# A helical minibinder on the surface of a SnoaL-like protein

The surface our binder covers has a hydrophobic middle, where leucine and phenylalanine side chains from a helix meet those of nearby strands. Around it lie charged residues and loops with exposed backbone. It belongs to a SnoaL-like domain-containing protein from Pseudomonadota.

Here is the target: MTDKRIQNLLDIEEIRNLRVLYSHYLDSANVRQLGNVFTDDAIVEVTVGSMRGIEAIQKGLGDAVTLFDRDGKGNYPFLHAVTNHWVRITGPDTAEGRCYLIDFETASKPDPNPLLLLGLYSDQYRRVDGEWRISRSRLETVWPKREGGEGLGEPGNGMTFPS

And here is our 71-residue starting minibinder: SEKKYESPEAIKAEMERIVDLEVNGEISFKEAAKRMKKVLDEAQIDLSRQDFYDLQVAMLRLVFRKRAEKQ

Predicted structure:
Amino acid sequence: MTDKRIQNLLDIEEIRNLRVLYSHYLDSANVRQLGNVFTDDAIVEVTVGSMRGIEAIQKGLGDAVTLFDRDGKGNYPFLHAVTNHWVRITGPDTAEGRCYLIDFETASKPDPNPLLLLGLYSDQYRRVDGEWRISRSRLETVWPKREGGEGLGEPGNGMTFPS
Amino acid sequence: SEKKYESPEAIKAEMERIVDLEVNGEISFKEAAKRMKKVLDEAQIDLSRQDFYDLQVAMLRLVFRKRAEKQ
């Protein structure tokens, strides 16, 4: 039988891989594969807005890829590097975590002030059919500050570090 | 060349009209994105990279909100 501490380590590693896969899928414009990352009922609140359910997530992020493709060549001009991923198992099929985001513009002509977003993901995870998935993710922008729009970089509704 | 839009408010109104067409199913999102780029070209506004990105984000946020309202 697996020791509870060993099982927690295995679960944490699987969950960390979800954040890594999200960035790989998004940055390669492979939004179809996000069903391997999110639950069917997931809620995602990121820079481009709020999306509820995997179909809305795939459609919305696919539209973001289309909109940000400056040259019309199918490029997605950002790289989402995640780091400092803290994960806590909260129950047999539940977990939560936070990680930092470094979101850097990667395409098109040089710009003396390229886009950079420093952010914080706050996540909830759920095990479904034996596999971990992201069930809720909220991105808060740490820098730069932005005007307007819900979820565009101001701290959310009491999001705090878990005690 | 001629300015087609009198103000930032006129540009915003046209962007919102394009969004309504997409959300109502009258045009595809890809077509809406093309029309948005055309509006900015016709407006001859020299947006910083950040301001242009913020406008694109505002458009996506409006589309996502309006889609959610129709569900």
């Amino acid at each position: 039988m697996t020791d509870k501490r060993i099982q927690n380590l295995l679960d944490i590693e699987e969950i960390r891989n979800l954040r890594v896969l999200y960035s790989h899928y998004l940055d390669s414009a492979n939004v179809r594969q996000l069903g391997n990352v999110f639950t069917d009922d997931a809620i995602v609140e990121v820079t481009v807005g709020s999306m509820r359910g995997i179909e809305a997530i795939q459609k919305g992020l696919g539209d973001a890829v289309t909109l940000f493709d400056r040259d019309g060549k199918g490029n997605y001009p950002f790289l989402h590097a995640v780091t400092n991923h803290w994960v806590r198992i909260t129950g047999p099929d539940t977990a939560e975590g936070r990680c930092y985001l470094i979101d850097f513009e990667t395409a098109s002509k040089p710009d003396p002030n390229p886009l950079l977003l420093l952010g914080l993901y706050s996540d909830q995870y759920r095990r479904v059919d034996g596999e971990w998935r992201i069930s809720r993710s909220r991105l808060e922008t740490v820098w730069p500050k932005r005007e307007g729009g819900e979820g565009l970089g101001e701290p959310g509704n009491g999001m705090t570090f878990p005690s | 060349s001629e300015k087609k839009y009198e103000s930032p408010e006129a540009i915003k109104a046209e962007m919102e009209r394009i969004v309504d067409l997409e959300v109502n199913g009258e045009i595809s999102f890809k077509e809406a994105a093309k029309r948005m780029k055309k509006v900015l070209d016709e407006a001859q506004i020299d947006l910083s990279r950040q301001d242009f990105y913020d406008l694109q984000v505002a458009m996506l946020r409006l589309v996502f909100r309006k889609r959610a309202e129709k569900q």

Every structure and binding effect we discuss is computed, and none is measured. We compare each mutant with the template, meaning the best design so far. Mutations are always in the binder, and the residues they touch are always the target's.

## 1. Q56R

We begin in binder helix 3, where Gln56 rests against the target's Leu67 and Phe68. Q56R is favored by the calculation and becomes the template. Arginine keeps Phe68 and, in place of Leu67, reaches Phe78 and Leu115, so its length probably helps it cover the hydrophobic patch.

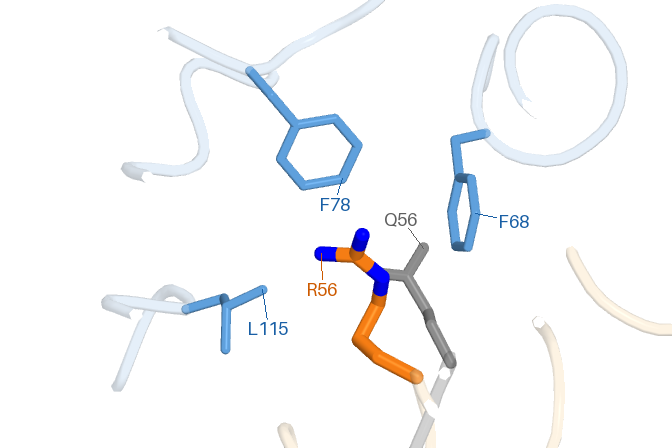
Q56R, with the old side chain in gray, the new one in orange, and target Phe68, Phe78 and Leu115 in blue. These views use one predicted model apiece and draw its polar contacts as dashes; the description keeps to bonds found in a majority of the models.

## 2. F29Q, M36A and K37L

In helix 2, Phe29 touches target Asp63 and Thr66, Met36 touches Leu67, and Lys37 hydrogen-bonds to the backbone of Thr66 and Asp69. By the model, this mutant is far less likely to bind. It cannot be placed reliably on the target. Lost packing and lost hydrogen bonds are both plausible causes.

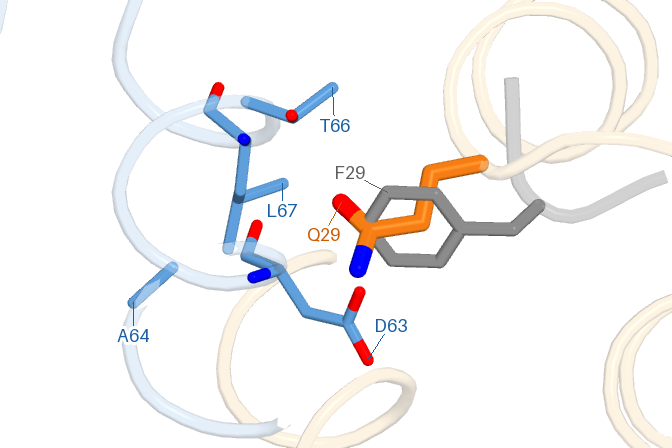
F29Q beside target Asp63, Ala64, Thr66 and Leu67.

## 3. F64K

Phe64, in helix 3, lies across target Val46 and the stretch from Val48 to Met51. Lysine makes a poorer predicted binder. It bonds to the Val48 backbone but gives up Val46 and Ser50, and the binder shifts. In this template, the bond may not repay the ring's broader packing.

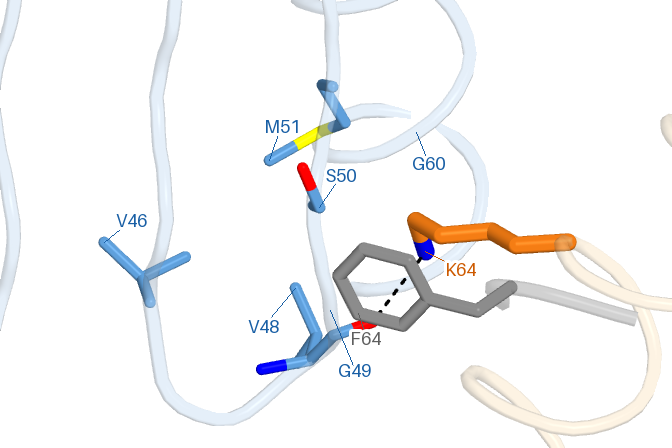
F64K with target Val46, Val48 to Met51, and Gly60.

## 4. F29Y, K37I and Y53Q

Phe29 and Lys37 hold helix 2 against the target around Thr66. In helix 3, Tyr53 touches Leu115, Leu117 and Pro144, among others, and hydrogen-bonds to Thr141 and Glu147. The calculation strongly disfavors the combination.

In a shifted pose, Tyr29 bonds to the Asp63 backbone, Ile37 meets Phe68 and Arg70, and Gln53 bonds to Asn113 and nearby backbone. Losing the ring at 53 may be costly, but we cannot separate the three effects.

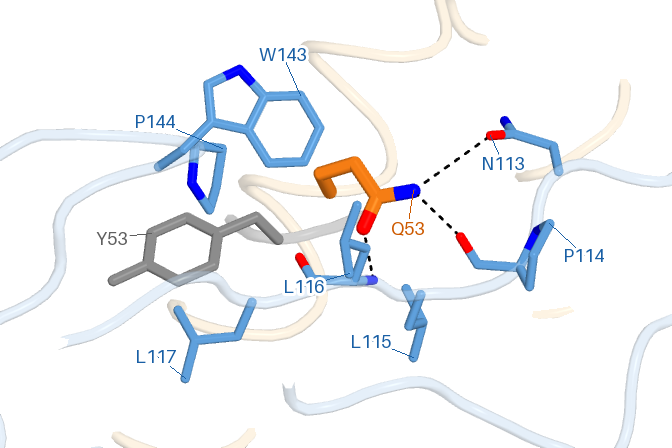
Y53Q among target Asn113 to Leu117, Trp143 and Pro144.

## 5. Q50R, R56D and K66Q

Along helix 3, Gln50 touches target Lys145, Arg56 covers the hydrophobic patch, and Lys66 bonds to the Val48 backbone. Together these mutations are expected to reduce affinity sharply, and no trustworthy pose emerges. A short, charged aspartate facing hydrophobic residues is one suspect.

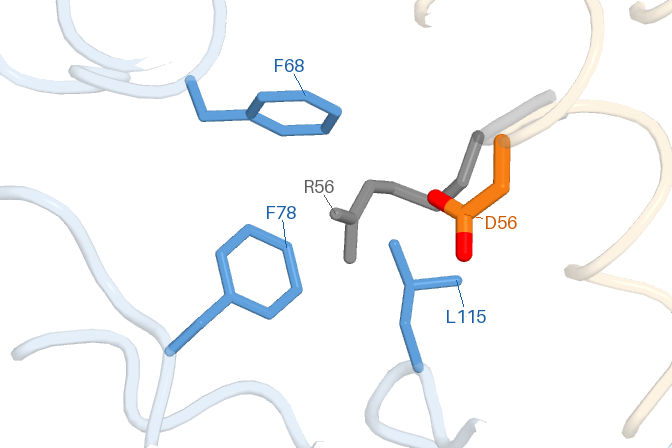
R56D with target Phe68, Phe78 and Leu115.

## 6. R56L

Now Arg56 alone changes, at its contact with target Phe68, Phe78 and Leu115. The leucine mutant is less likely to bind, by the model. Like the original glutamine, it reaches only Leu67 and Phe68, which suggests that hydrophobicity cannot substitute for length here.

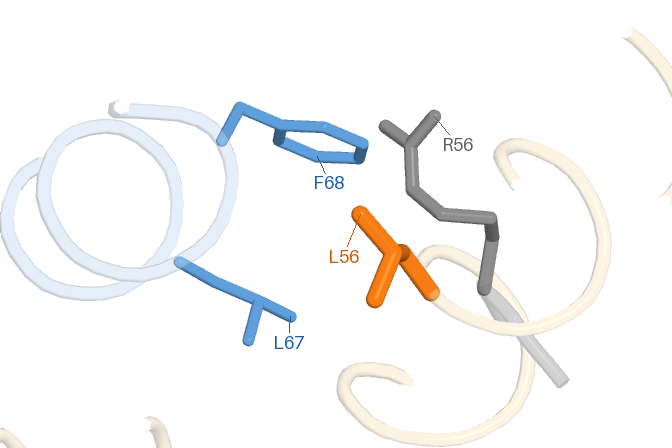
R56L against target Leu67 and Phe68.

## 7. K66L

Late in helix 3, Lys66 donates a hydrogen bond to the backbone of target Val48. K66L gives a much poorer predicted binder. Leucine still touches Val48, but its side chain has no donor, and that may explain the loss.

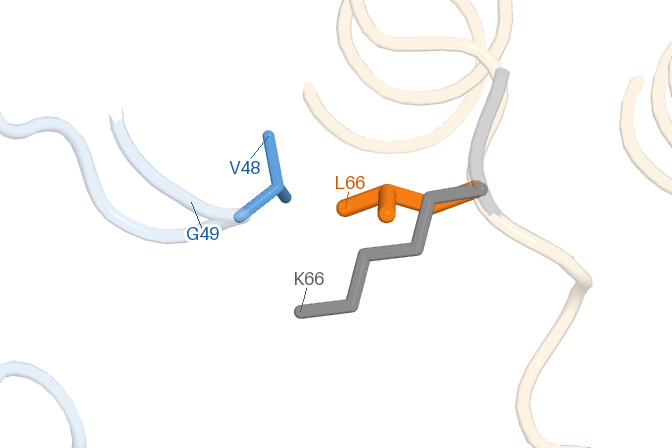
K66L near target Val48 and Gly49.

## 8. R65N

Next door, Arg65 forms a salt bridge with target Asp63, close to the positive Lys59. Asparagine is heavily disfavored by the calculation. Shorter and neutral, it makes no lasting contact, so the bridge presumably outweighs any repulsion from Lys59.

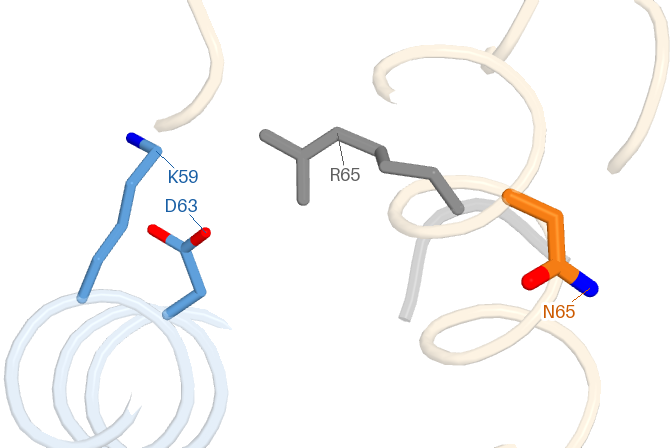
R65N with target Lys59 and Asp63.

## 9. L47Q

Leu47 sits in the loop before helix 3 and has no regular partner on the target. L47Q is expected to reduce affinity. Glutamine finds no partner either, so direct contacts do not explain this. Perhaps leucine helps position the helix.

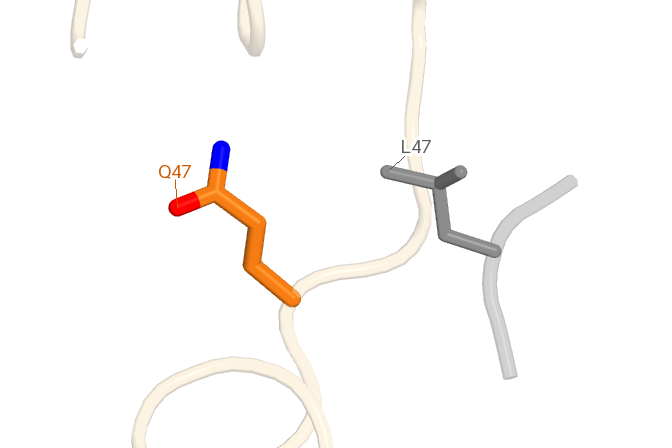
L47Q, with no target residue near enough to draw.

## 10. L47K, R49L and V63S

That loop leucine now changes along with two helix 3 residues. Arg49 touches target Asn113 and Trp143 and bonds to the Pro114 backbone, while Val63 sits against Gly60, Asp63 and Ala64. The model finds binding far less likely and settles on no dependable pose. Any of the three mutations could contribute.

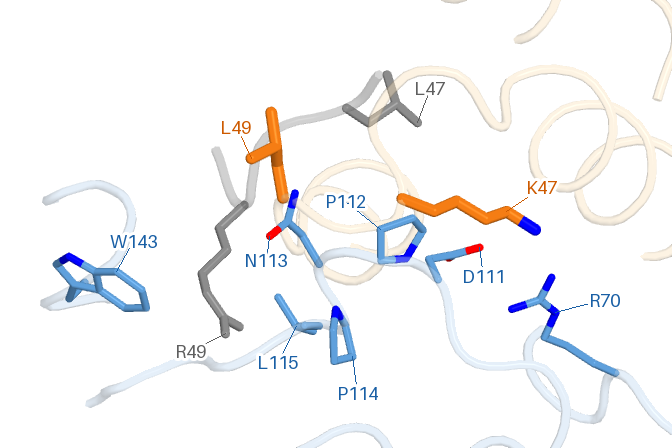
R49L and L47K, overlaid on the template's pose, with target Arg70, Asp111 to Leu115, and Trp143.

## 11. P8I, K37N and R49Q

Pro8, in helix 1, makes no persistent target contact. Lys37 bonds to the backbone of Thr66 and Asp69, and Arg49 to that of Pro114. This mutant is a better predicted binder, and we carry all three mutations forward.

The binder repositions. Asn37 bonds to the target's Leu67 backbone, and Gln49 to the Asn113 backbone while touching Lys109, Asp111 and Leu115. Ile8 stays off the interface. Neutral amides suit exposed backbone, although no single mutation can take the credit.

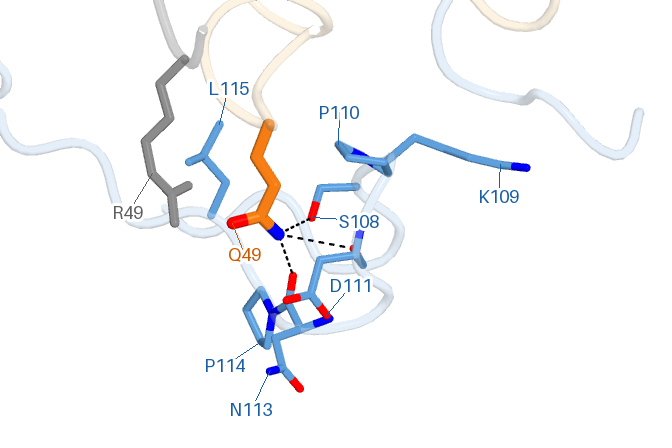
R49Q alongside target Ser108 to Asp111 and Asn113 to Leu115.

## 12. F29L

In our new template, Phe29 leans on target Asp63, Thr66 and Leu67. The calculation disfavors leucine. It keeps those partners, but the pose moves, and binder Lys30 loses Thr66 while Gln49 loses its backbone bond. The larger ring probably seats helix 2 better.

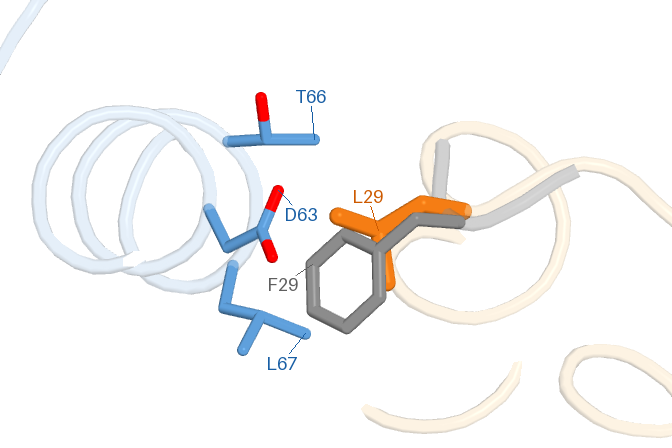
F29L against target Asp63, Thr66 and Leu67.

## 13. Q49S

Gln49 lies along the target loop that carries Lys109 and Asn113. With serine, predicted affinity is essentially unchanged, and the template keeps glutamine. Serine bonds to the backbone of Lys109 and Asp111, apparently an equivalent way to hold this loop.

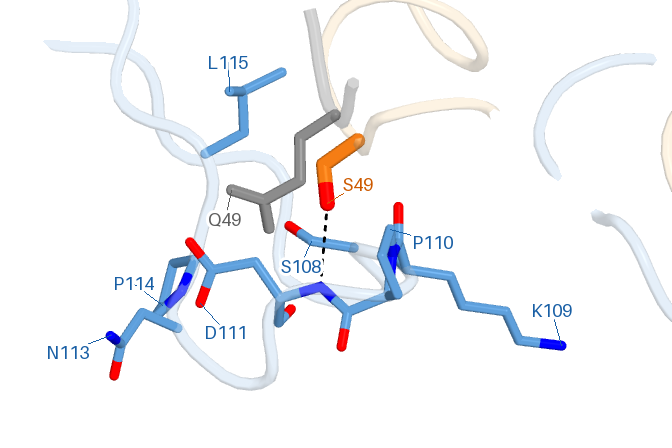
Q49S with target residues including Lys109, Asp111 and Asn113.

## 14. Q50R, R61G and R67H

In helix 3, Gln50 only grazes the target around Leu115 and Pro144. Arg61 bonds to the Thr47 backbone and touches Val48, and Arg67 forms a salt bridge with Asp63. The three mutations are expected to reduce affinity.

The pose changes, with Arg50 bonding to the Lys145 backbone, His67 bonding to Lys59, and Gly61 just brushing Val48. The new bonds seem not to replace what the two arginines supply, and glycine may also loosen the helix.

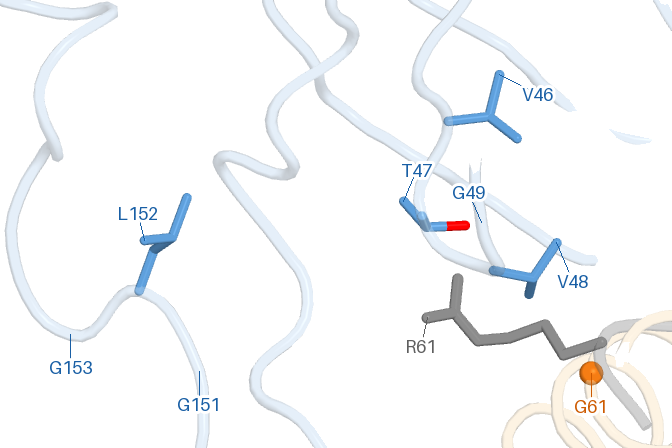
R61G with target Val46 to Gly49 and Gly151 to Gly153.

## 15. L47P

We return to loop residue Leu47, still without a stable target contact. Proline makes a poorer predicted binder. It skims target Arg70 and Ser108, while binder Asp41 loses its salt bridge to Arg70 and Gln49 its bond to Asn113. Since glutamine also fares worse, leucine may support the binder's own shape.

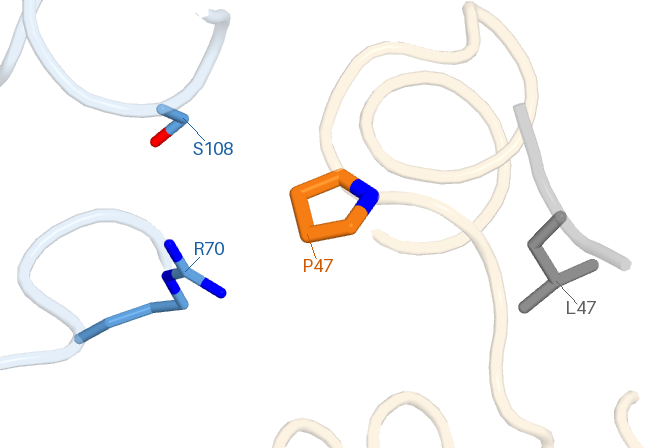
L47P near target Arg70 and Ser108.

## 16. R56D

In this template, Arg56 lies on target Leu67 and Phe68, near the like-charged Arg70. Aspartate is disfavored by the calculation. It keeps both packing partners and even forms a salt bridge with Arg70, but binder Asp41 loses its own bridge to that residue. We may simply be trading ion pairs while paying to put a carboxylate against hydrophobic surface.

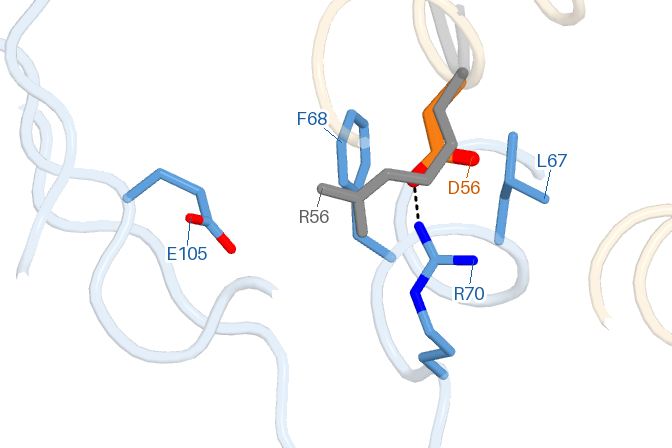
R56D with target Leu67, Phe68, Arg70 and Glu105.

## 17. F64K

Phe64 now contacts target Val48, Gly49, Met51 and Gly60. Here F64K is expected to enhance affinity, and it joins the template. Lysine bonds to the Val48 backbone and lies against Met51, while binder Gln50 gains hydrogen bonds to Arg146 and the Leu116 backbone.

The same mutation is disfavored in mutant 3, despite the same Val48 bond. The templates differ by P8I, K37N and R49Q, so the pose those mutations produce may decide whether lysine pays off.

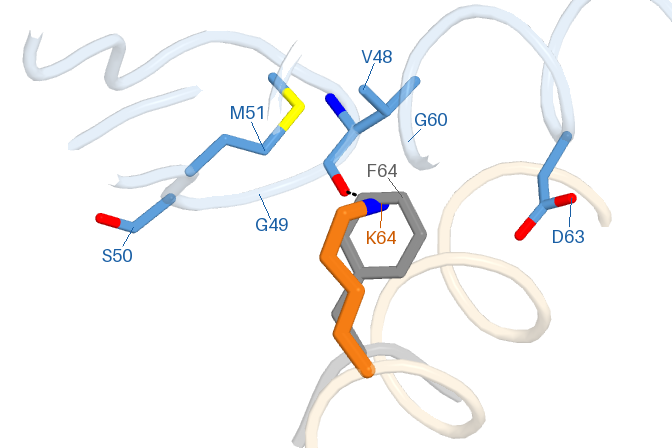
F64K with target Val48 to Met51, Gly60 and Asp63.

## What this target wants from a binder

Our best design carries P8I, K37N, R49Q, Q56R and F64K, and is a far better predicted binder than the start, with a confidently modelled interface.

Its sequence is: SEKKYESIEAIKAEMERIVDLEVNGEISFKEAAKRMNKVLDEAQIDLSQQDFYDLRVAMLRLVKRKRAEKQ

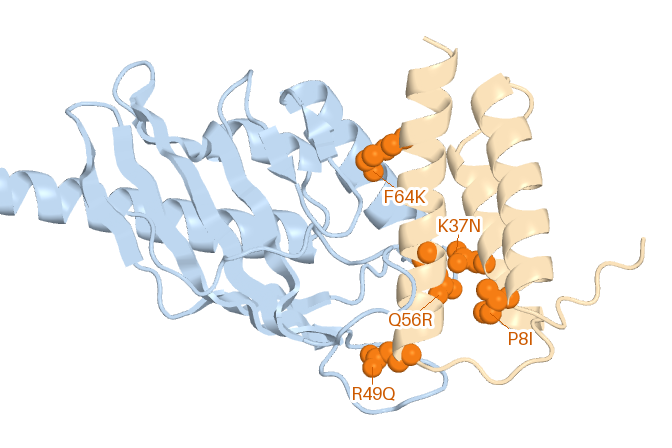
The final complex, with the target in pale blue, the binder in pale orange, and side chains that differ from the start as orange spheres.

The predictions favor broad cover over target Leu67 and Phe68, supplied by binder Phe29, Ala33 and Met36 in helix 2 and Tyr53, Arg56, Met59 and Leu60 in helix 3. They prefer phenylalanine to leucine at 29, and the long arginine to glutamine, leucine or aspartate at 56.

Around that center, they favor side chains that hydrogen-bond to target backbone: the binder's Asn37, Gln50 and Arg61, glutamine or serine at 49, and, depending on the template, lysine at 64. Binder Asp54 and Arg67 add salt bridges to target Arg146 and Asp63.

The calculations argue against an acid at binder position 56, and against replacing Leu47, even though it makes no lasting contact. They also favor keeping Arg65 and Lys66, whose replacement is very costly in an earlier template, although neither appears in the final interface. Finally, modelled contacts move with the pose, so a mutation judged on one template deserves a fresh look on another.